# Reading a nanobody interface with YtxJ, swap by swap

The target is the bacillithiol system redox-active protein YtxJ from Bacillaceae: MELLTTKEAFEQAVKNNASLVLLKHSLTCPISSKAKRQFVKFHENHEVPSYIIHIQENRDLSDYVAEYFGIKHESPQVFLIKNGEVIFDASHWNVTAKKLEKVVQ

The starting binder is a nanobody (VHH): QVQLQESGGGLVQPGGSLRLSCAASGFKFSHRNMYWVRQAPEKGLEWVSTINFDGTRIYYADSVKGRFTVSRDNAKNTLYLQMNSLKPEDAAQYYCAKGIYIGGELIPLYRGQGTQVTVSS

The predicted pose of the binder on its target:
Amino acid sequence: MELLTTKEAFEQAVKNNASLVLLKHSLTCPISSKAKRQFVKFHENHEVPSYIIHIQENRDLSDYVAEYFGIKHESPQVFLIKNGEVIFDASHWNVTAKKLEKVVQ
Amino acid sequence: QVQLQESGGGLVQPGGSLRLSCAASGFKFSHRNMYWVRQAPEKGLEWVSTINFDGTRIYYADSVKGRFTVSRDNAKNTLYLQMNSLKPEDAAQYYCAKGIYIGGELIPLYRGQGTQVTVSS
């Protein structure tokens, strides 16, 4: 798993990977801690490039991602991105390994 | 499956008004920024307007500011474009779009069949 901290790193991750998963994570939110555990569980069982944004430390990047995909920012929030397009997103309690596994093919 | 269907186009005189509608389905419309784009014959796509997911941030191309108003009804999954004071240069096929924003430029990944706006004296 890799932390993203810049717009350039985010754009390179999207450009260079046919499939990737991205978690927007809040370091101070209990719901986001559960979401991170689910994201890690998914990553351990799959060979999909996995990225995390720490929202509080990288608010400009988090806002950029929302503008980039045109998707309402939520926290926690996960994206499955294939060929530059978000094909699945989930937020809050819906960030689960099970849901990611259903769509990752 | 993402589906977008535009309607409300037609023939109007210069200075006239039209209201375009876009019915959306197959995605979380209330969580997505939406766009209007247009294409005149033998020209590329021109961005017209952006409205964010809850309608609190709205942007227009300079060529339409003050004349066009974008809005959305998230309960009905519908996007609107009110076009007033229409000019001959506004004649085009109009599309609503869903897409991604890269490097300050919209890439309209999905759009409908469009609706034709014709302005003639």

Numbering runs sequentially along each chain and follows no antibody scheme. All structures and binding effects here come from computation, not experiment.

The target's site comprises helical E67, Y68 and F69, loop residues G70, I71, K72, E74 and G84, and strand residues Q77, E85, D89 and A90.

In the binder's CDR1 loop, K28 and R32 form salt bridges with target D89, while H31 and N33 make backbone hydrogen bonds with target K72 and G70. F53 in CDR2 rests against target K72. In CDR3, I100, Y101 and I102 lie along the target's helix, and L109 and Y110 meet its E85.

Each variant is built on, and compared with, the best design so far, called the reference. All swaps are in the binder.

## 1. F53D

For binding to YtxJ, F53D is predicted to be strongly unfavorable. The CDR2 phenylalanine lies against target K72, and an aspartate might seem a natural partner for that lysine, yet the variant has no reliably modelled binding position. The ring may matter because much of a lysine side chain is nonpolar. The starting design remains the reference.

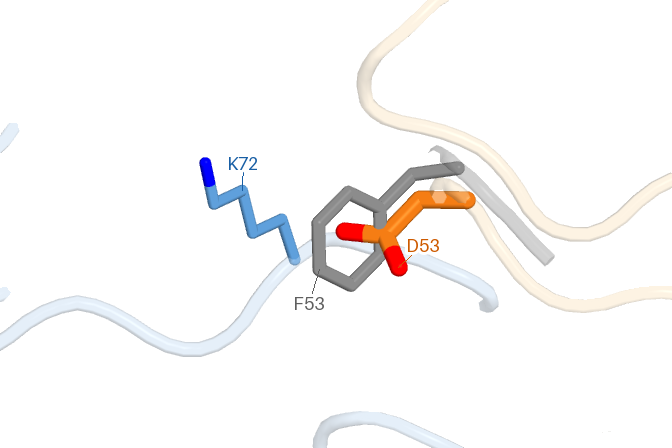
F53D beside target K72, with the old side chain gray, the new one orange and the target residue blue. Each close-up shows one of several predicted models, with close polar atoms joined by dashes; the discussion ignores those that don't recur across predictions.

## 2. Y101F

With Y101F, the complex is predicted to form about as readily as before. This CDR3 residue keeps its backbone hydrogen bond with target Y68 but stops packing against target E67. Neither that packing nor the tyrosine hydroxyl seems to contribute much. The swap is not carried forward.

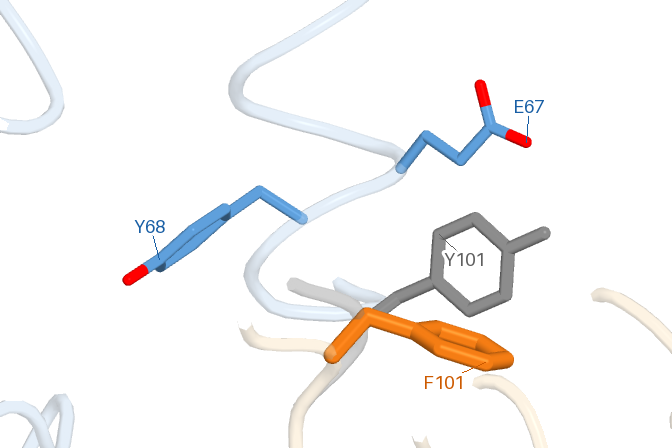
Y101F with target E67 and Y68.

## 3. Y101K

Y101K appears to improve predicted binding. Like phenylalanine, lysine keeps the backbone bond with target Y68 and gives up the packing against target E67. A positive charge near that glutamate is a plausible benefit, although this model shows no steady salt bridge between them. The variant becomes the reference.

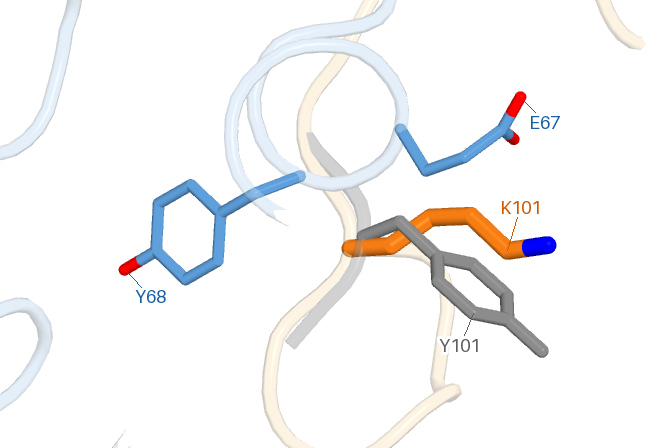
Y101K with target E67 and Y68.

## 4. H31Q and G103F

Next come H31Q and G103F, and predicted binding worsens. In CDR1, glutamine retains the backbone bond with target K72 but loses histidine's packing there. In CDR3, G103 only grazes target Y64, whereas phenylalanine reaches target E11, outside the main site. Binder K28 regains a salt bridge with target D89 that the reference lacks. Lost packing or lost glycine flexibility could be responsible, and neither swap is kept.

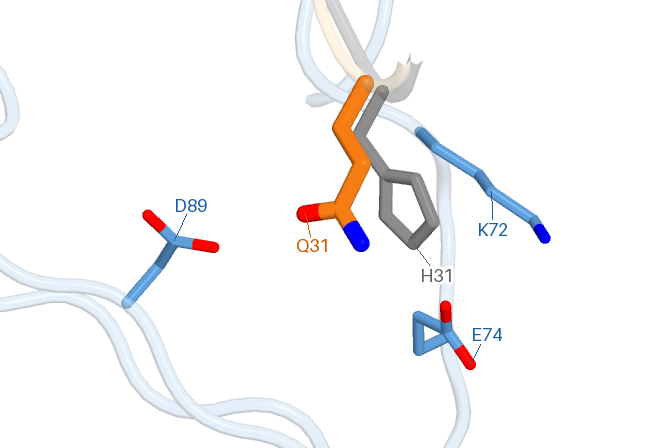
H31Q with target K72, E74 and D89.

## 5. Y35F and L109Y

With Y35F and L109Y on the binder, predicted binding is sharply down against the reference. Beforehand, binder Y35 just brushes target G70 and binder L109 leans on target E85. The variant cannot be placed on the target with confidence, so there are no new contacts to explain the loss or assign it to one swap. Both are dropped.

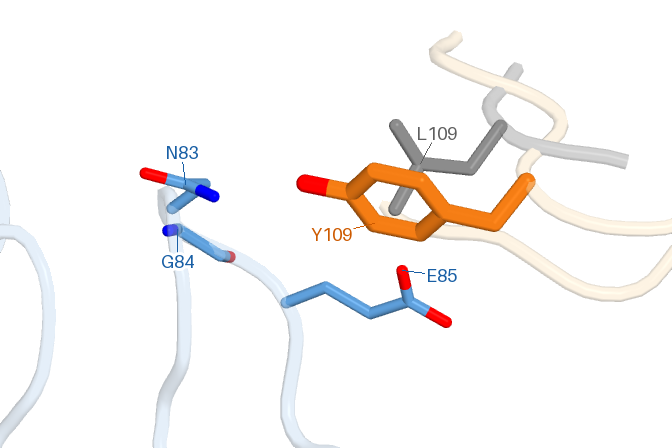
L109Y with target N83, G84 and E85.

## 6. H31M and F53W

H31M and F53W, applied together, yield a binder predicted to be tighter. Methionine preserves the backbone bond and packing with target K72 and extends to target E74. Tryptophan covers target I71 as well as K72. Binder K28 also recovers its salt bridge and hydrogen bond with target D89. Broader packing may explain the gain, but this variant cannot say which swap deserves credit. Both join Y101K in the new reference.

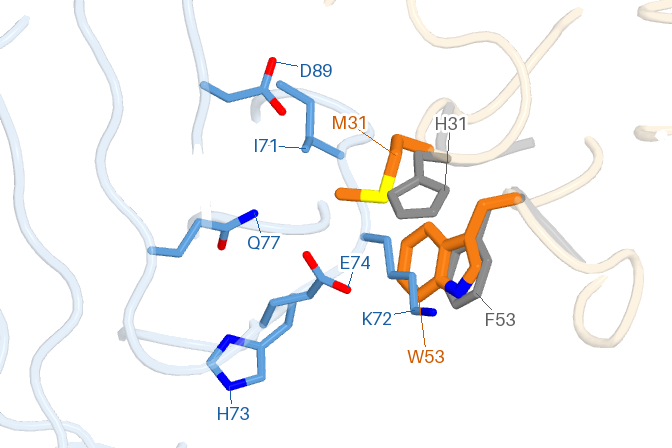
H31M and F53W with target I71, K72, H73, E74, Q77 and D89.

## 7. L109F and Y110A

The computed effect of L109F with Y110A is highly unfavorable. Phenylalanine still packs against target E85, but alanine loses tyrosine's hydrogen bond and packing with that residue. Elsewhere in CDR3, K101 loses its backbone bond with target Y68 and the salt bridge it now makes with target E67 in the reference, and I102 leaves target Y68. The loop seems to shift as a whole. The reference stands.

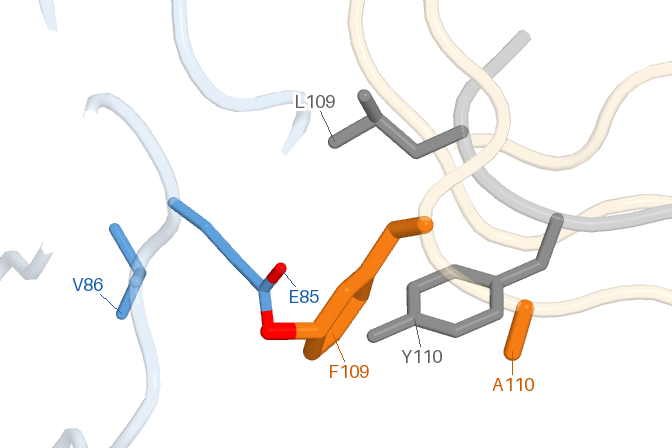
L109F and Y110A with target E85 and V86.

## 8. K28R and I102F

After K28R and I102F, the complex is expected to form less readily. Arginine keeps lysine's bonds to target D89, packs against it and adds a salt bridge with target E74. Phenylalanine contacts target Y68 as isoleucine does. Binder R32 gains a hydrogen bond to the backbone of target V86, and binder K98 pairs with target E85, but binder Y110 loses its hold on that glutamate. That loss may outweigh the gains. Neither swap is retained.

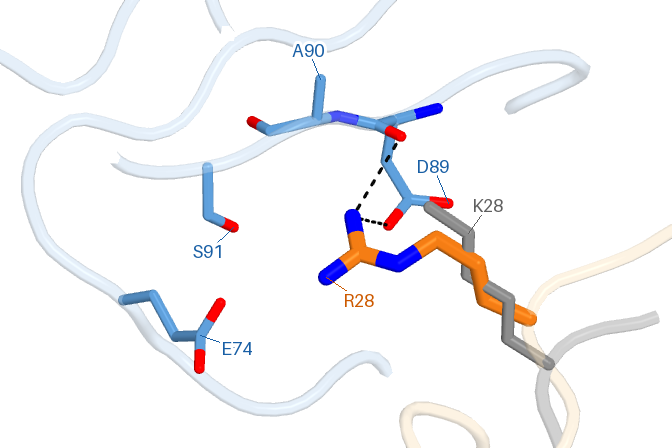
K28R with target E74, D89, A90 and S91.

## 9. K28R and W53D

K28R with W53D appears to impair predicted binding severely. Arginine again bridges target E74 and D89, here also reaching A90 and S91. Aspartate touches target K72 but loses tryptophan's contact with target I71. Binder K98 again pairs with target E85, while binder Y110 loses its hydrogen bond there. Variant 1 makes the aspartate a likely culprit, though the arginine may contribute. The reference is unchanged.

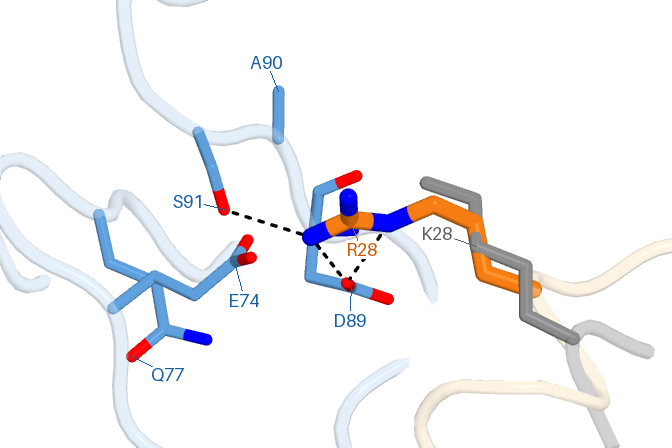
K28R with target E74, Q77, D89, A90 and S91.

## 10. K101R

The swap here is K101R, and modelled binding worsens. The backbone bond with target Y68 survives, but the salt bridge with target E67 does not. Positive charge alone is evidently not enough at this CDR3 position, and arginine's longer reach and flat tip may fit the glutamate less well. Lysine stays.

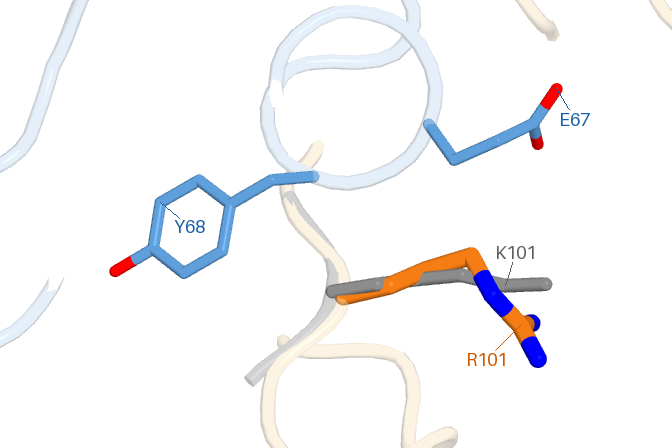
K101R with target E67 and Y68.

## 11. R32L

R32L on the binder sends predicted binding far below the reference. The CDR1 arginine does two jobs, lying against target I71 and forming a salt bridge with target D89. Leucine offers nonpolar surface but no charge, and no trustworthy arrangement of the complex emerges. The salt bridge is probably an anchor, and arginine is kept.

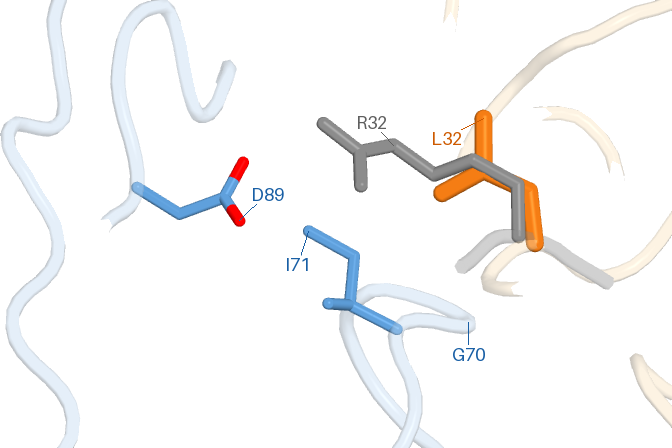
R32L with target G70, I71 and D89.

## 12. M31Y

M31Y yields a binder predicted to be much looser. Methionine fits against target K72 and E74 while its backbone bonds with that same lysine. With tyrosine, the modelled placement of the nanobody is too uncertain to interpret. A large, rigid ring may not fit where the two backbones approach so closely. Methionine remains.

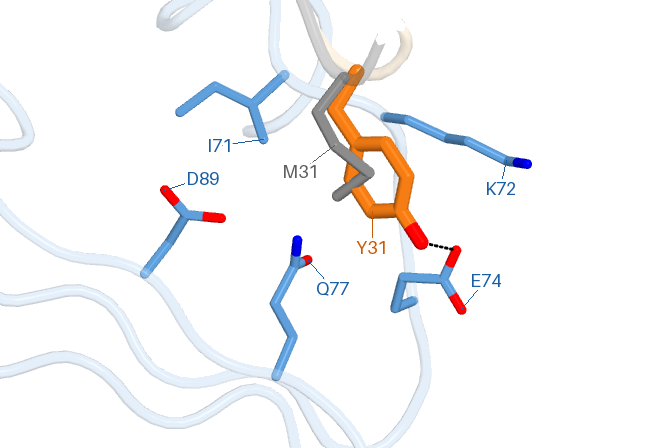
M31Y with target I71, K72, E74, Q77 and D89.

## 13. Y110W

For Y110W, the binding prediction is very unfavorable. Tyrosine packs against target E85 and hydrogen bonds to it, whereas tryptophan hardly meets it. As in variant 7, binder K101 and I102 lose their contacts with target E67 and Y68. Since a single swap now has this effect, binder Y110 probably helps position the rest of CDR3. The swap is discarded.

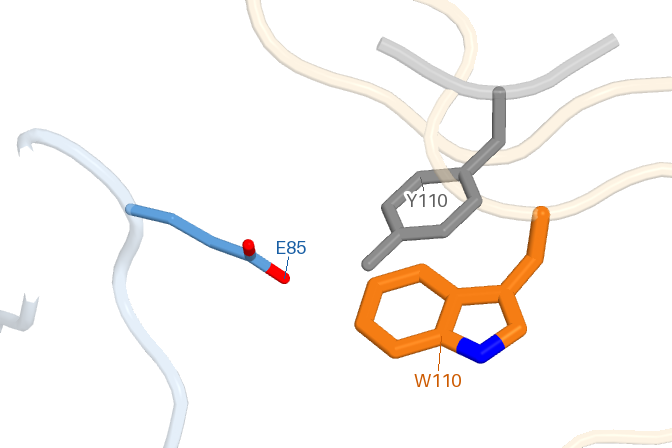
Y110W with target E85.

## 14. W53F

Upon W53F, the complex is predicted to form more readily. Restoring the original CDR2 phenylalanine keeps the packing against target K72 and gives up target I71, so the contacts do not explain the gain. This variant becomes the reference. It differs from variant 3 only by H31M, which points to methionine as the useful half of variant 6.

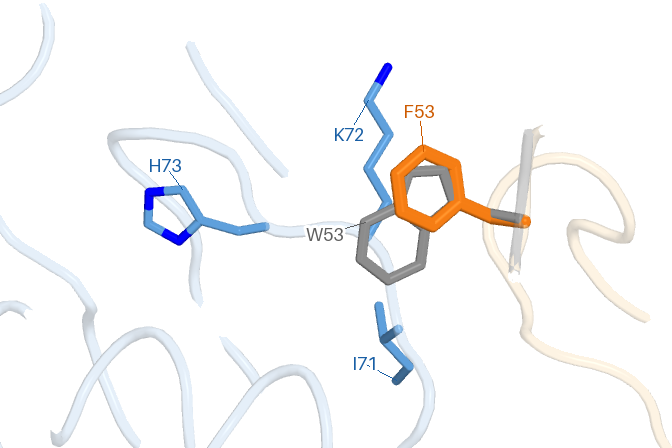
W53F with target I71, K72 and H73.

## 15. R32K and N33Y

R32K and N33Y together appear to weaken predicted binding greatly. In the reference, binder R32 engages target I71 and D89, and binder N33 sits against target G70, backbone bonded to backbone. The variant gives no dependable model of the complex. Lysine may lack arginine's reach, or tyrosine may crowd the target's loop, and the two effects cannot be separated. Neither swap goes forward.

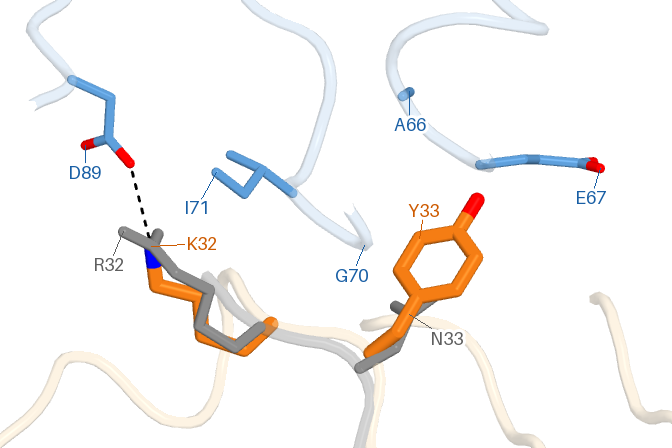
R32K and N33Y with target A66, E67, G70, I71 and D89.

## 16. K28N and F53T

For the pair K28N and F53T, computed binding worsens dramatically. Short, neutral asparagine loses both the salt bridge with target D89 and the hydrogen bond to its backbone, and finds no lasting replacement. Threonine still touches target K72 but has less nonpolar surface than phenylalanine. Either change could be costly, and the reference holds.

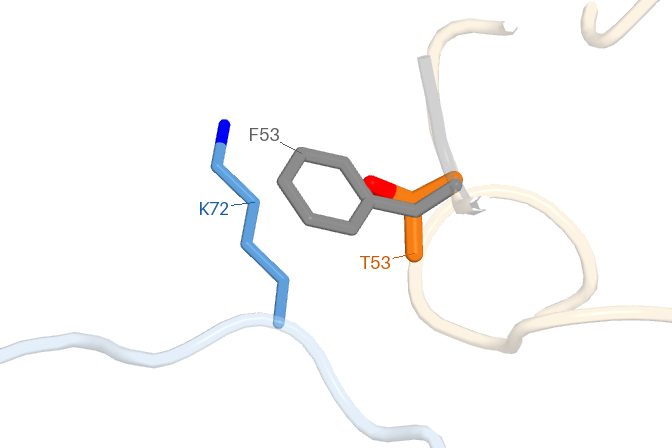
F53T with target K72.

## 17. F53D

With F53D on the current binder, predicted binding is steeply down. Unlike in variant 1, the contacts can be read: aspartate lies against target K72 but forms no steady salt bridge. The same outcome in two backgrounds suggests that stripping water from a carboxylate here costs more than it returns. Phenylalanine stays.

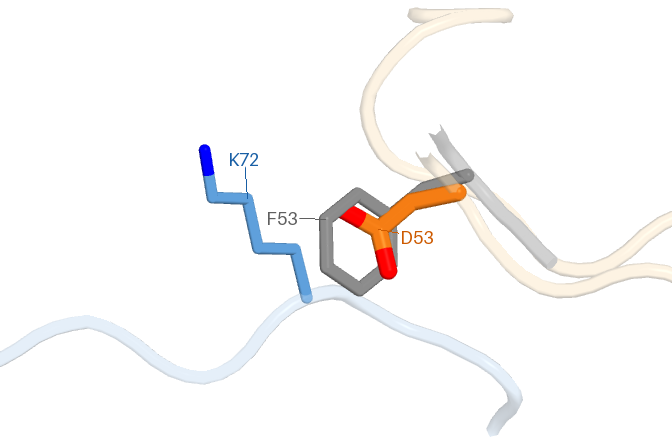
F53D with target K72.

## 18. R32L

R32L, applied to the current reference, yields a far looser predicted binder. This time leucine is seen packing against target I71 as arginine does, while the salt bridge with target D89 is gone. That supports the inference from variant 11 that nonpolar contact cannot replace the charge pair. The swap is not kept.

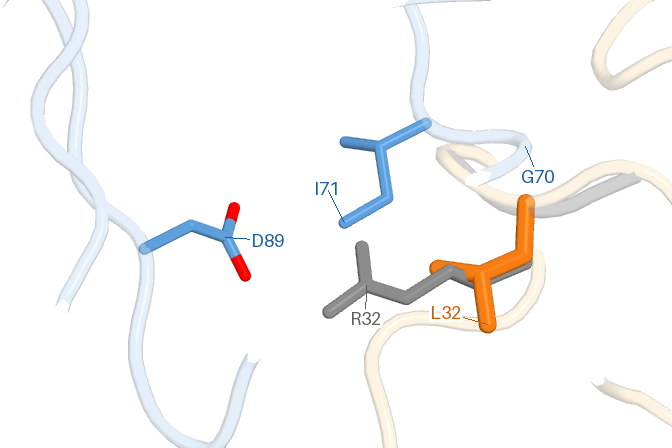
R32L with target G70, I71 and D89.

## The final design and what YtxJ wants

The best design overall is variant 14: QVQLQESGGGLVQPGGSLRLSCAASGFKFSMRNMYWVRQAPEKGLEWVSTINFDGTRIYYADSVKGRFTVSRDNAKNTLYLQMNSLKPEDAAQYYCAKGIKIGGELIPLYRGQGTQVTVSS

It carries H31M and Y101K, and its predicted binding is far better than that of the starting design, although the modelled interface is only moderately confident.

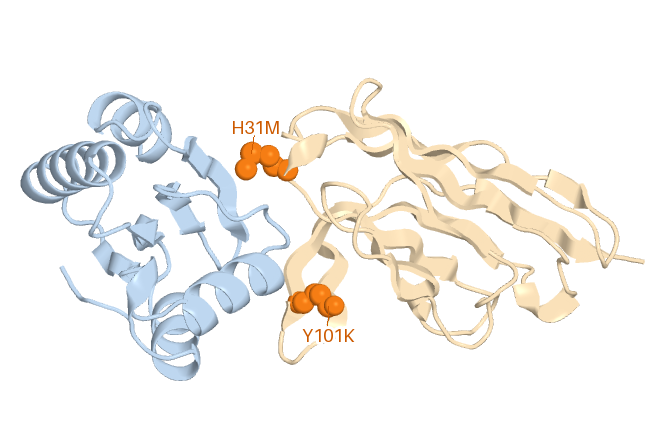
The whole final complex, with the target pale blue, the binder pale orange and the H31M and Y101K side chains as orange spheres.

The predictions favor positive side chains facing the target's acidic residues. Binder K28 and R32 pair with target D89, while binder K101 and CDR2's R57 pair with target E67. Shape matters too, since lysine outperforms arginine at binder position 101.

Along the target's loop from G70 to E74, the models favor backbone hydrogen bonds from binder positions 31 and 33, a flexible, nonpolar methionine at 31, and phenylalanine at 53. In CDR3, I100 and I102 supply nonpolar packing on the target's helix, and L109 and Y110 meet target E85, with the tyrosine's hydrogen bond apparently steadying the loop.

In the binder, the predictions argue most clearly against aspartate at 53, leucine at 32, tyrosine at 31 and tryptophan at 110. Replacements at 28, 33 and 109 also fare poorly, but only paired swaps test them. Extra contacts alone are a poor guide: the favored design keeps its hold on target D89, E85 and the helix at once.